# Designing a minibinder against a DUF1493 family protein

A phenylalanine sits on a helix of the target, a DUF1493 family protein from Luteolibacter, with acidic side chains along the same helix and loops nearby. This is the site that a 79-residue helical minibinder is modelled against. Every structure and binding effect described here is inferred by computation, and none is measured.

Target sequence: MKLSEVTRFVAGEIGCDPSKLTPATRLLEDLGIDGDDAAELMESFAFRFAVDLTGYDHRRHFGPEAGWSPVVIHPSAPLIPITIIRLAEAAETGHWVT

Starting binder: SPERVQRIREIRREVRGSGLGMLFRDASPEIRERAMEIYAEFVARFKEAKANPDAISDEEFRREMEEYVDELKRLAREQ

Computed backbone of the complex, before any changes:
Amino acid sequence: MKLSEVTRFVAGEIGCDPSKLTPATRLLEDLGIDGDDAAELMESFAFRFAVDLTGYDHRRHFGPEAGWSPVVIHPSAPLIPITIIRLAEAAETGHWVT
Amino acid sequence: SPERVQRIREIRREVRGSGLGMLFRDASPEIRERAMEIYAEFVARFKEAKANPDAISDEEFRREMEEYVDELKRLAREQ
Repeated sequence: MKLSEVTRFVAGEIGCDPSKLTPATRLLEDLGIDGDDAAELMESFAFRFAVDLTGYDHRRHFGPEAGWSPVVIHPSAPLIPITIIRLAEAAETGHWVT
Repeated sequence: SPERVQRIREIRREVRGSGLGMLFRDASPEIRERAMEIYAEFVARFKEAKANPDAISDEEFRREMEEYVDELKRLAREQ
């Protein structure tokens, strides 16, 4: 499991001490990472950890990007959180599991 | 200009595609380090373009992004 490496990656992206993050920490809901920042983080994560993001659906996790529409569109279901442990699992296998 | 920023995002996504880092999954530590440096420059240029979106045309920005991706592909072939 690449948990400590992924924890340090996320901490570096947001400029915090890695000790403040746990495996259960959620990118959007706990850290406020959204919109462009979330898209950039996921792409950098995938590059650094050699993860194939085929099947990754950004909108299921972070909703539409800012500036997509002047009207906020509520999803029909709650957003699915992405946790640090979820990223570490993807890093271990090399592919995203929905 | 939100419209310009959104166009810059679209161009980067189109050029990057998916799975770019997979080219280096089995690469030596030295090659991975060089790949990470190139990717860091790719990201930094994208952020500069977002911060000043009227300073570059769509065509010029696409060409710059494509050059970074081509450089990564050339590096991957060296291993």

Each candidate carries one or more substitutions in the binder and is compared with the template, the best design up to that point.

## 1. What does M22->V do in helix 2?

Predicted affinity stays about the same, and the template stands. Binder M22 lies against the target's A50, V51 and D52, while the shorter valine keeps A50 and D52. Elsewhere, binder R25 gains a hydrogen bond to the A50 backbone and binder F46 leaves target E40. This loop patch seems to tolerate a smaller hydrophobic partner.

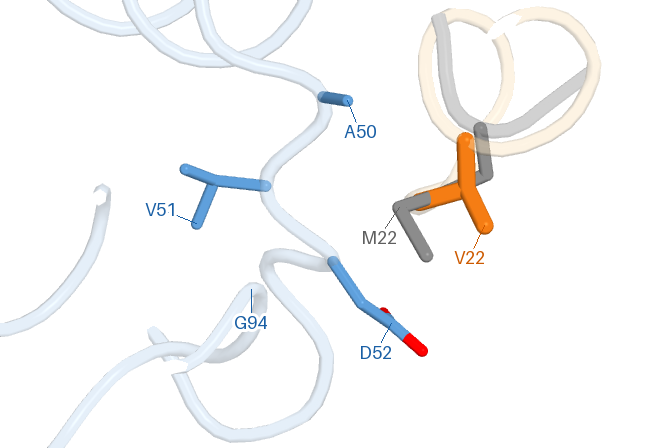
M22->V beside target A50, V51, D52 and G94, with the old side chain gray, the new one orange and target residues blue. Throughout, dashed lines are the polar contacts of just the one model drawn; the text counts only contacts that most of the models share.

## 2. How does L20->F fare in helix 2?

Predicted affinity falls sharply, so leucine stays. Both side chains rest on the target's phenylalanine, F47, but with the substitution binder M22 loses target A50. The larger, stiffer ring may fit poorly and shift its neighbours, though the contacts change little for so large a drop.

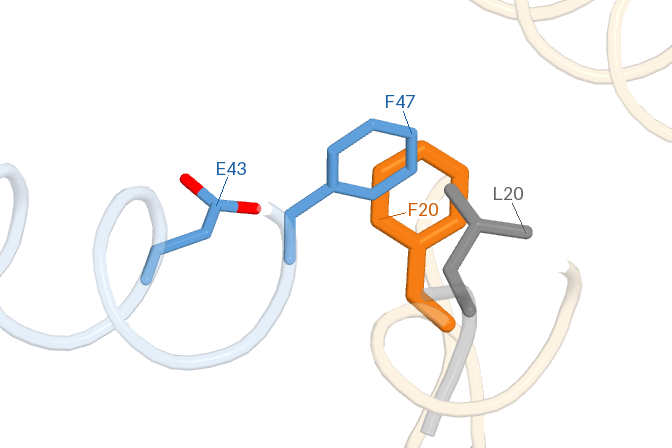
L20->F with target E43 and F47.

## 3. What follows from Y39->I in helix 3?

The candidate is far less likely to bind, by the model, and is set aside. Binder Y39 lies across target S44 and F47, whereas the isoleucine version cannot be placed reliably on the target. A short, branched side chain probably cannot cover the surface that the ring does.

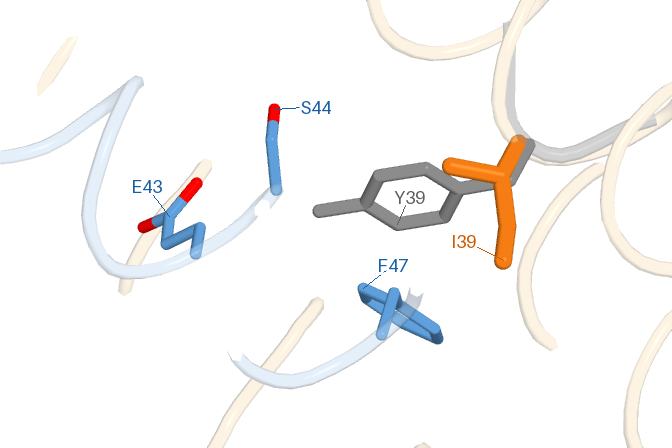
Y39->I with target E43, S44 and F47.

## 4. What is the effect of L72->K in helix 4?

There is a steep fall in predicted affinity, and the template is unchanged. Binder L72 is another hydrophobic partner of target F47, and lysine here leaves the binding arrangement uncertain. Burying a charge in this greasy cluster is likely to be costly, perhaps for the binder's own fold too.

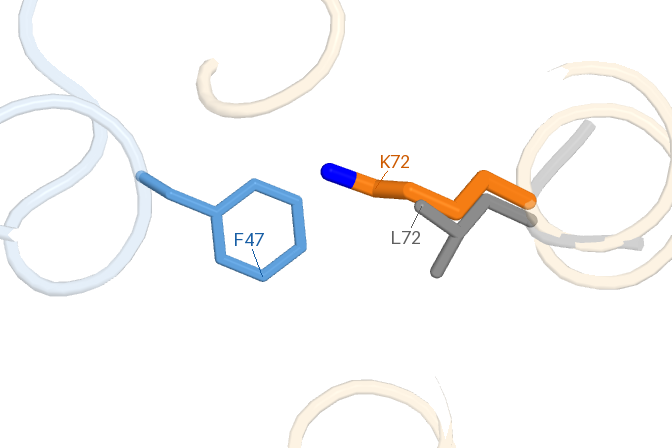
L72->K, overlaid on the earlier design's pose, with target F47.

## 5. What comes of R12->H + Y39->M + F46->K + K50->Y?

Predicted affinity falls a long way, and none of the four is kept. In the template, R12 grazes target E43, Y39 covers S44 and F47, F46 rests on E40, and K50 forms salt bridges with D36 and E40. The candidate yields no dependable complex. Losing the tyrosine is a plausible cause, given candidate 3, but the substitutions cannot be separated here.

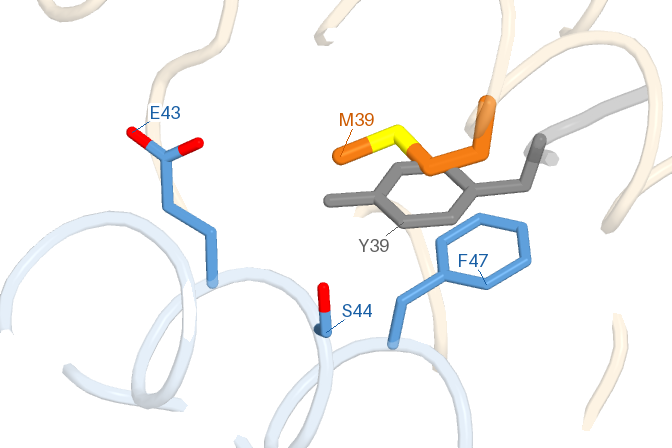
Y39->M with target E43, S44 and F47.

## 6. How does R13->Y + F24->K + M36->I + F46->R turn out?

By the model, this candidate is much less likely to bind, so it is dropped. The template's R13 pairs with target E65, F24 meets F47, M36 meets F47 and R48, and F46 meets E40. With all four replaced, no convincing placement emerges. Removing a salt bridge and putting charges at hydrophobic positions could both contribute.

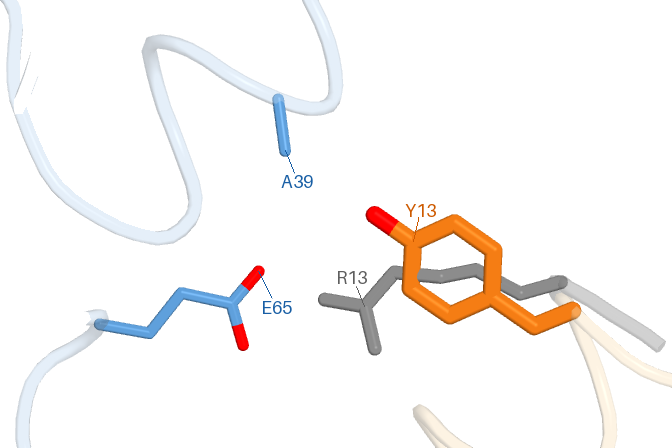
R13->Y, overlaid on the earlier design's pose, with target A39 and E65.

## 7. What does S28->P do in a binder loop?

Predicted affinity hardly moves, and serine is retained. Neither residue makes lasting contact with the target, so any stiffening by proline appears to matter little here.

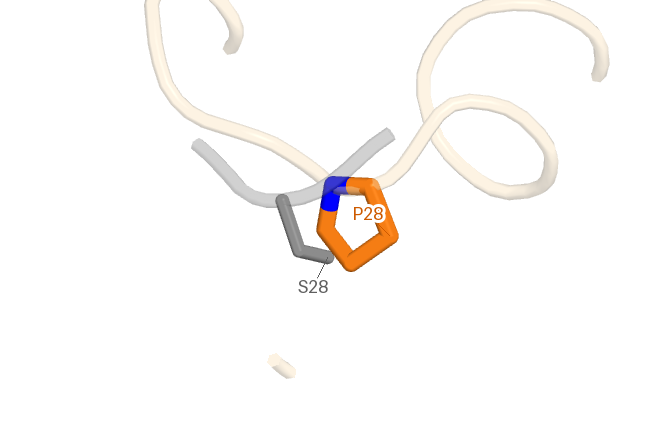
S28->P, with no target residue near enough to be drawn.

## 8. What follows from Q6->R + R16->Q + M22->L + M36->L?

Predicted affinity rises, and this candidate becomes the template. In helix 1, Q6 only brushes target A66, while R6 lies against G67. Binder R16 packs and pairs with target E43, and Q16 instead hydrogen-bonds to its backbone. L22 keeps target A50 and V51 but loses D52, and L36 preserves the contacts with F47 and R48.

The charge pairs also rearrange: binder R9 gains target E40 and R13 gains E43, while K50 loses D36. Binder R25 adds a hydrogen bond to the target's A50 backbone. Helix 1 may now match the acidic surface better, but no single substitution can take the credit.

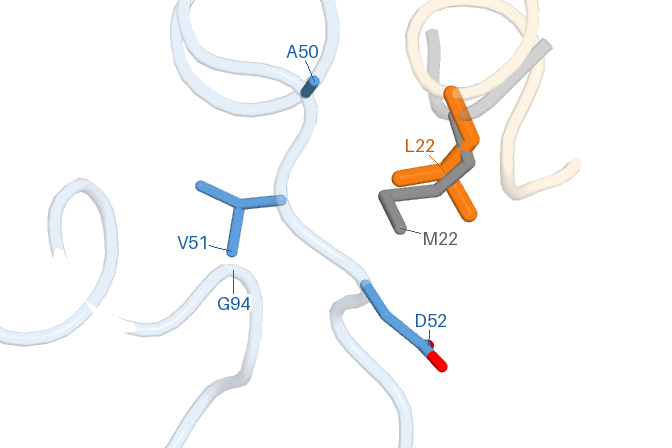
M22->L with target A50, V51, D52 and G94.

## 9. What is the effect of F46->Y in helix 3?

The candidate is about as likely to bind as the template, by the model, so phenylalanine stays. Tyrosine still rests on target E40 and adds a hydrogen bond to it. Meanwhile binder R9 trades E40 for the target's E65 and A66, and Q16 loses its bond to the E43 backbone. The gains and losses may cancel.

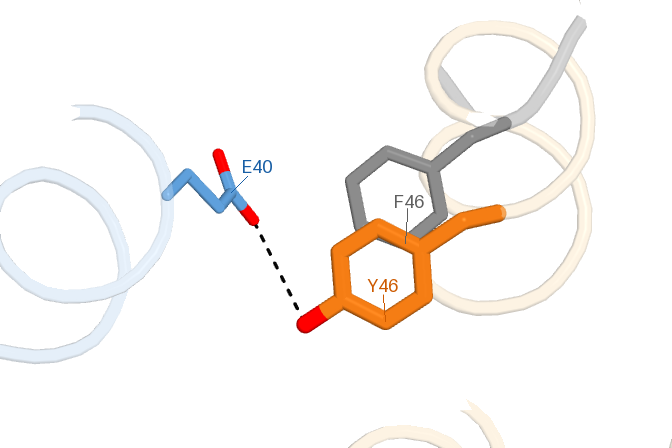
F46->Y with target E40.

## 10. How does S18->P fare in the loop after helix 1?

Predicted affinity goes up, and P18 joins the template. Serine has no stable target contact, whereas proline sits against target L53 and forms a main-chain hydrogen bond with it. Proline has no amide hydrogen, so its carbonyl must be the acceptor. Its ring plausibly holds the loop in a shape that presents this group.

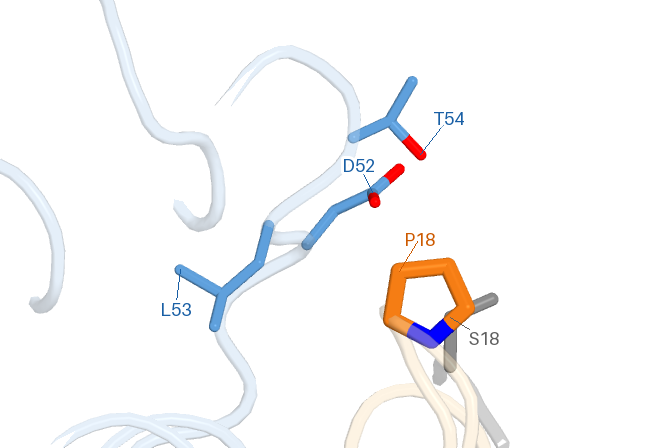
S18->P with target D52, L53 and T54.

## 11. What comes of Y39->V in helix 3?

Predicted affinity drops heavily, and tyrosine remains. In this template, Y39 covers target S44 and F47 and hydrogen-bonds to the E43 backbone. Valine keeps only F47. Binder Q16 and F42 move onto that ring, but F24 leaves it, P18 loses target L53, and R32 approaches the similarly charged target K2. As with isoleucine, a smaller side chain seems unable to hold the interface in register.

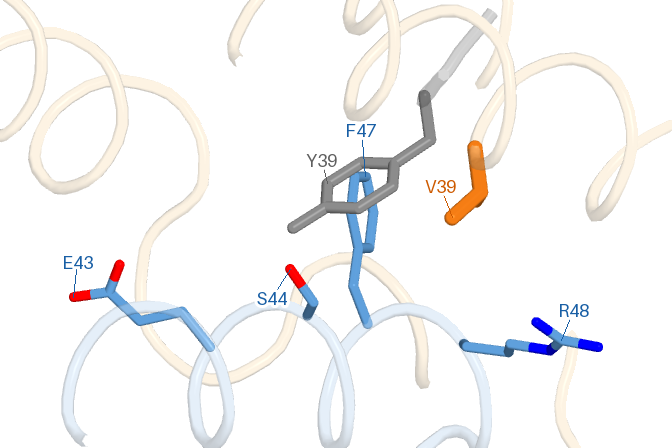
Y39->V with target E43, S44, F47 and R48.

## 12. What does R12->H do on its own in helix 1?

The model makes this candidate more likely to bind, and it becomes the template. Here R12 packs and forms a salt bridge with target E43 and hydrogen-bonds to S44, while histidine only skims E43. Binder R6 gains target G67 and R9 gains E65, though R13 stops packing against E43.

Helix 1 may settle better with less crowding, but the contacts do not clearly explain the gain. The result does suggest that R12->H is not, by itself, behind the fall in candidate 5.

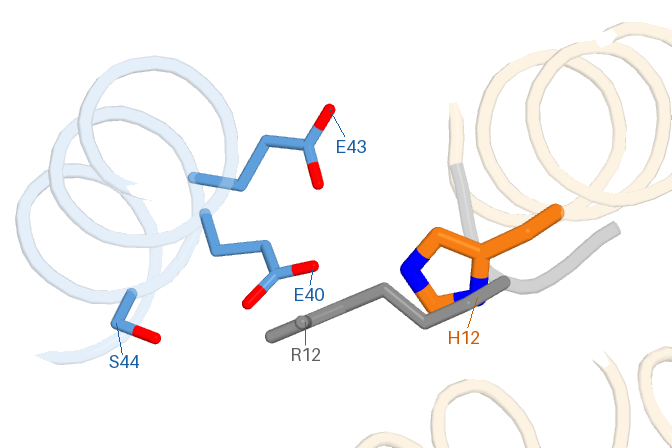
R12->H with target E40, E43 and S44.

## 13. How does R9->Y + R13->F + R25->W + L36->P turn out?

A large fall in predicted affinity leaves the template in place. Binder R9 pairs with target D36 and touches E65, R13 pairs with E43 and E65, R25 rests on A50, and L36 meets F47 and R48. The candidate has no trustworthy bound arrangement. Aromatic rings cannot replace salt bridges, and proline may disrupt helix 3, but their separate effects are unknown.

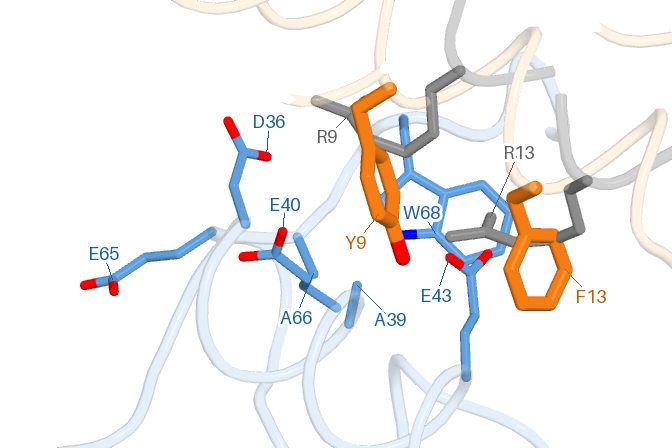
R9->Y + R13->F with target D36, A39, E40, E43, E65, A66 and W68.

## 14. What is the effect of P2->A at the start of helix 1?

Predicted affinity is essentially level, and proline is kept. It only grazes target G67, and alanine makes no persistent contact. Binder R6 loses G67 and R9 stops packing against target E65, which suggests that these peripheral contacts count for little.

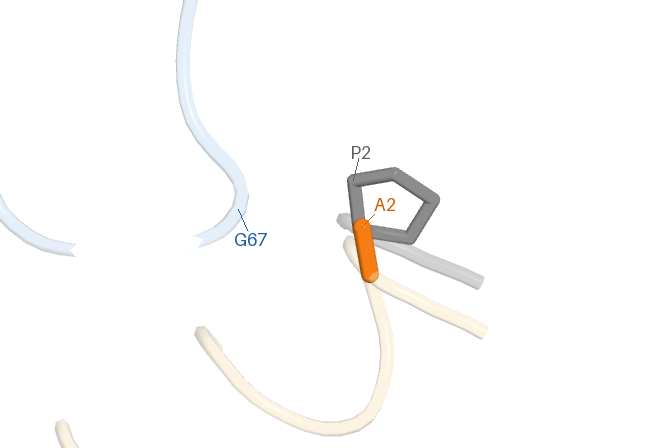
P2->A with target G67.

## 15. What follows from R32->Q in helix 3?

The likelihood of binding, by the model, is much the same, so arginine stays. Binder R32 lies at the fringe of target R48, and glutamine has no regular partner. Any repulsion between the two arginines is probably too weak to matter.

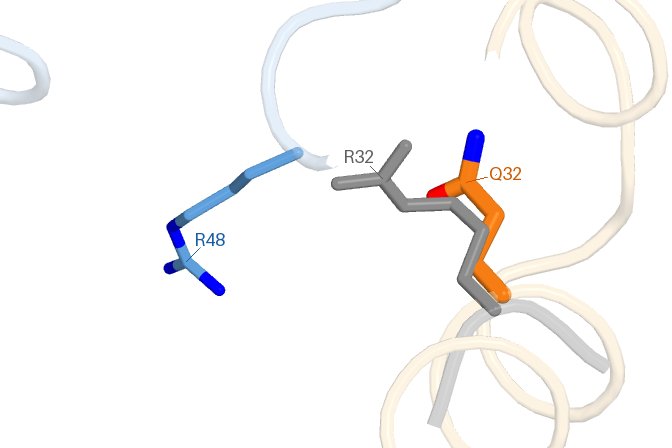
R32->Q with target R48.

## 16. How does L20->Y fare in helix 2?

Predicted affinity falls markedly, and the substitution is not kept. Leucine sits against target F47, which tyrosine scarcely touches. Binder Q16, L22 and R25 gain contacts with target E43, V51 and the G94 backbone respectively, while R6 loses G67 and W68 and R9 stops packing against E65. Together with candidate 2, this suggests that the space suits leucine better than an aromatic ring.

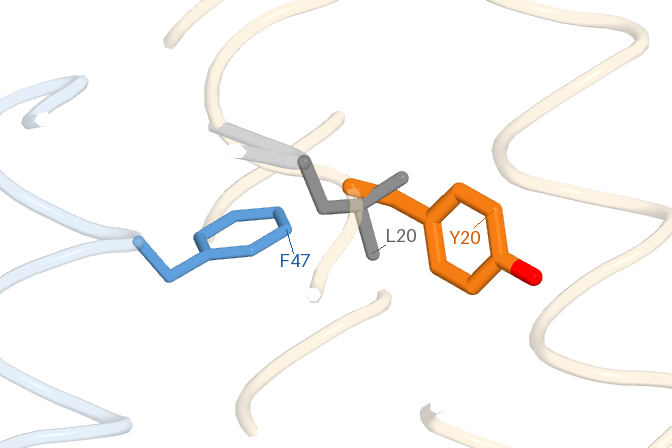
L20->Y with target F47.

## The resulting design

The best design overall is candidate 12, which carries Q6->R + R12->H + R16->Q + S18->P + M22->L + M36->L. Its predicted affinity is far above that of the starting binder, and its interface is modelled with confidence.

Final binder: SPERVRRIREIHREVQGPGLGLLFRDASPEIRERALEIYAEFVARFKEAKANPDAISDEEFRREMEEYVDELKRLAREQ

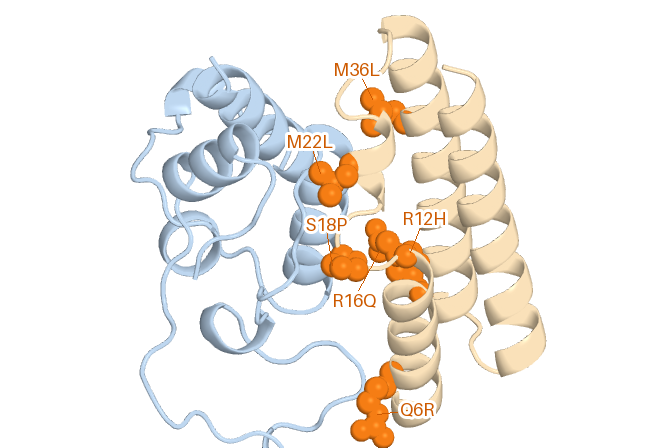
The whole final complex, with the target pale blue, the binder pale orange and side chains that differ from the start as orange spheres.

## What this target wants from a binder

The predictions favor a close hydrophobic fit around target F47, supplied by binder L20, F24, A35, L36, Y39 and L72. Single substitutions support leucine at 20 and 72, and tyrosine at 39, which also reaches target S44 and the E43 backbone.

Beside this cluster, the favored design meets target D36, E40, E43 and E65 with positive side chains at binder positions 9, 13, 47 and 50, although none of these is tested alone. Extra charge is not always helpful, since histidine is preferred to arginine at 12. Along the target loop from A50 to L53, the predictions favor proline at binder position 18 and accept several aliphatic side chains at 22. Either phenylalanine or tyrosine serves at 46.

By the same predictions, the things to avoid are aromatic rings at 20, short branched side chains at 39 and lysine at 72.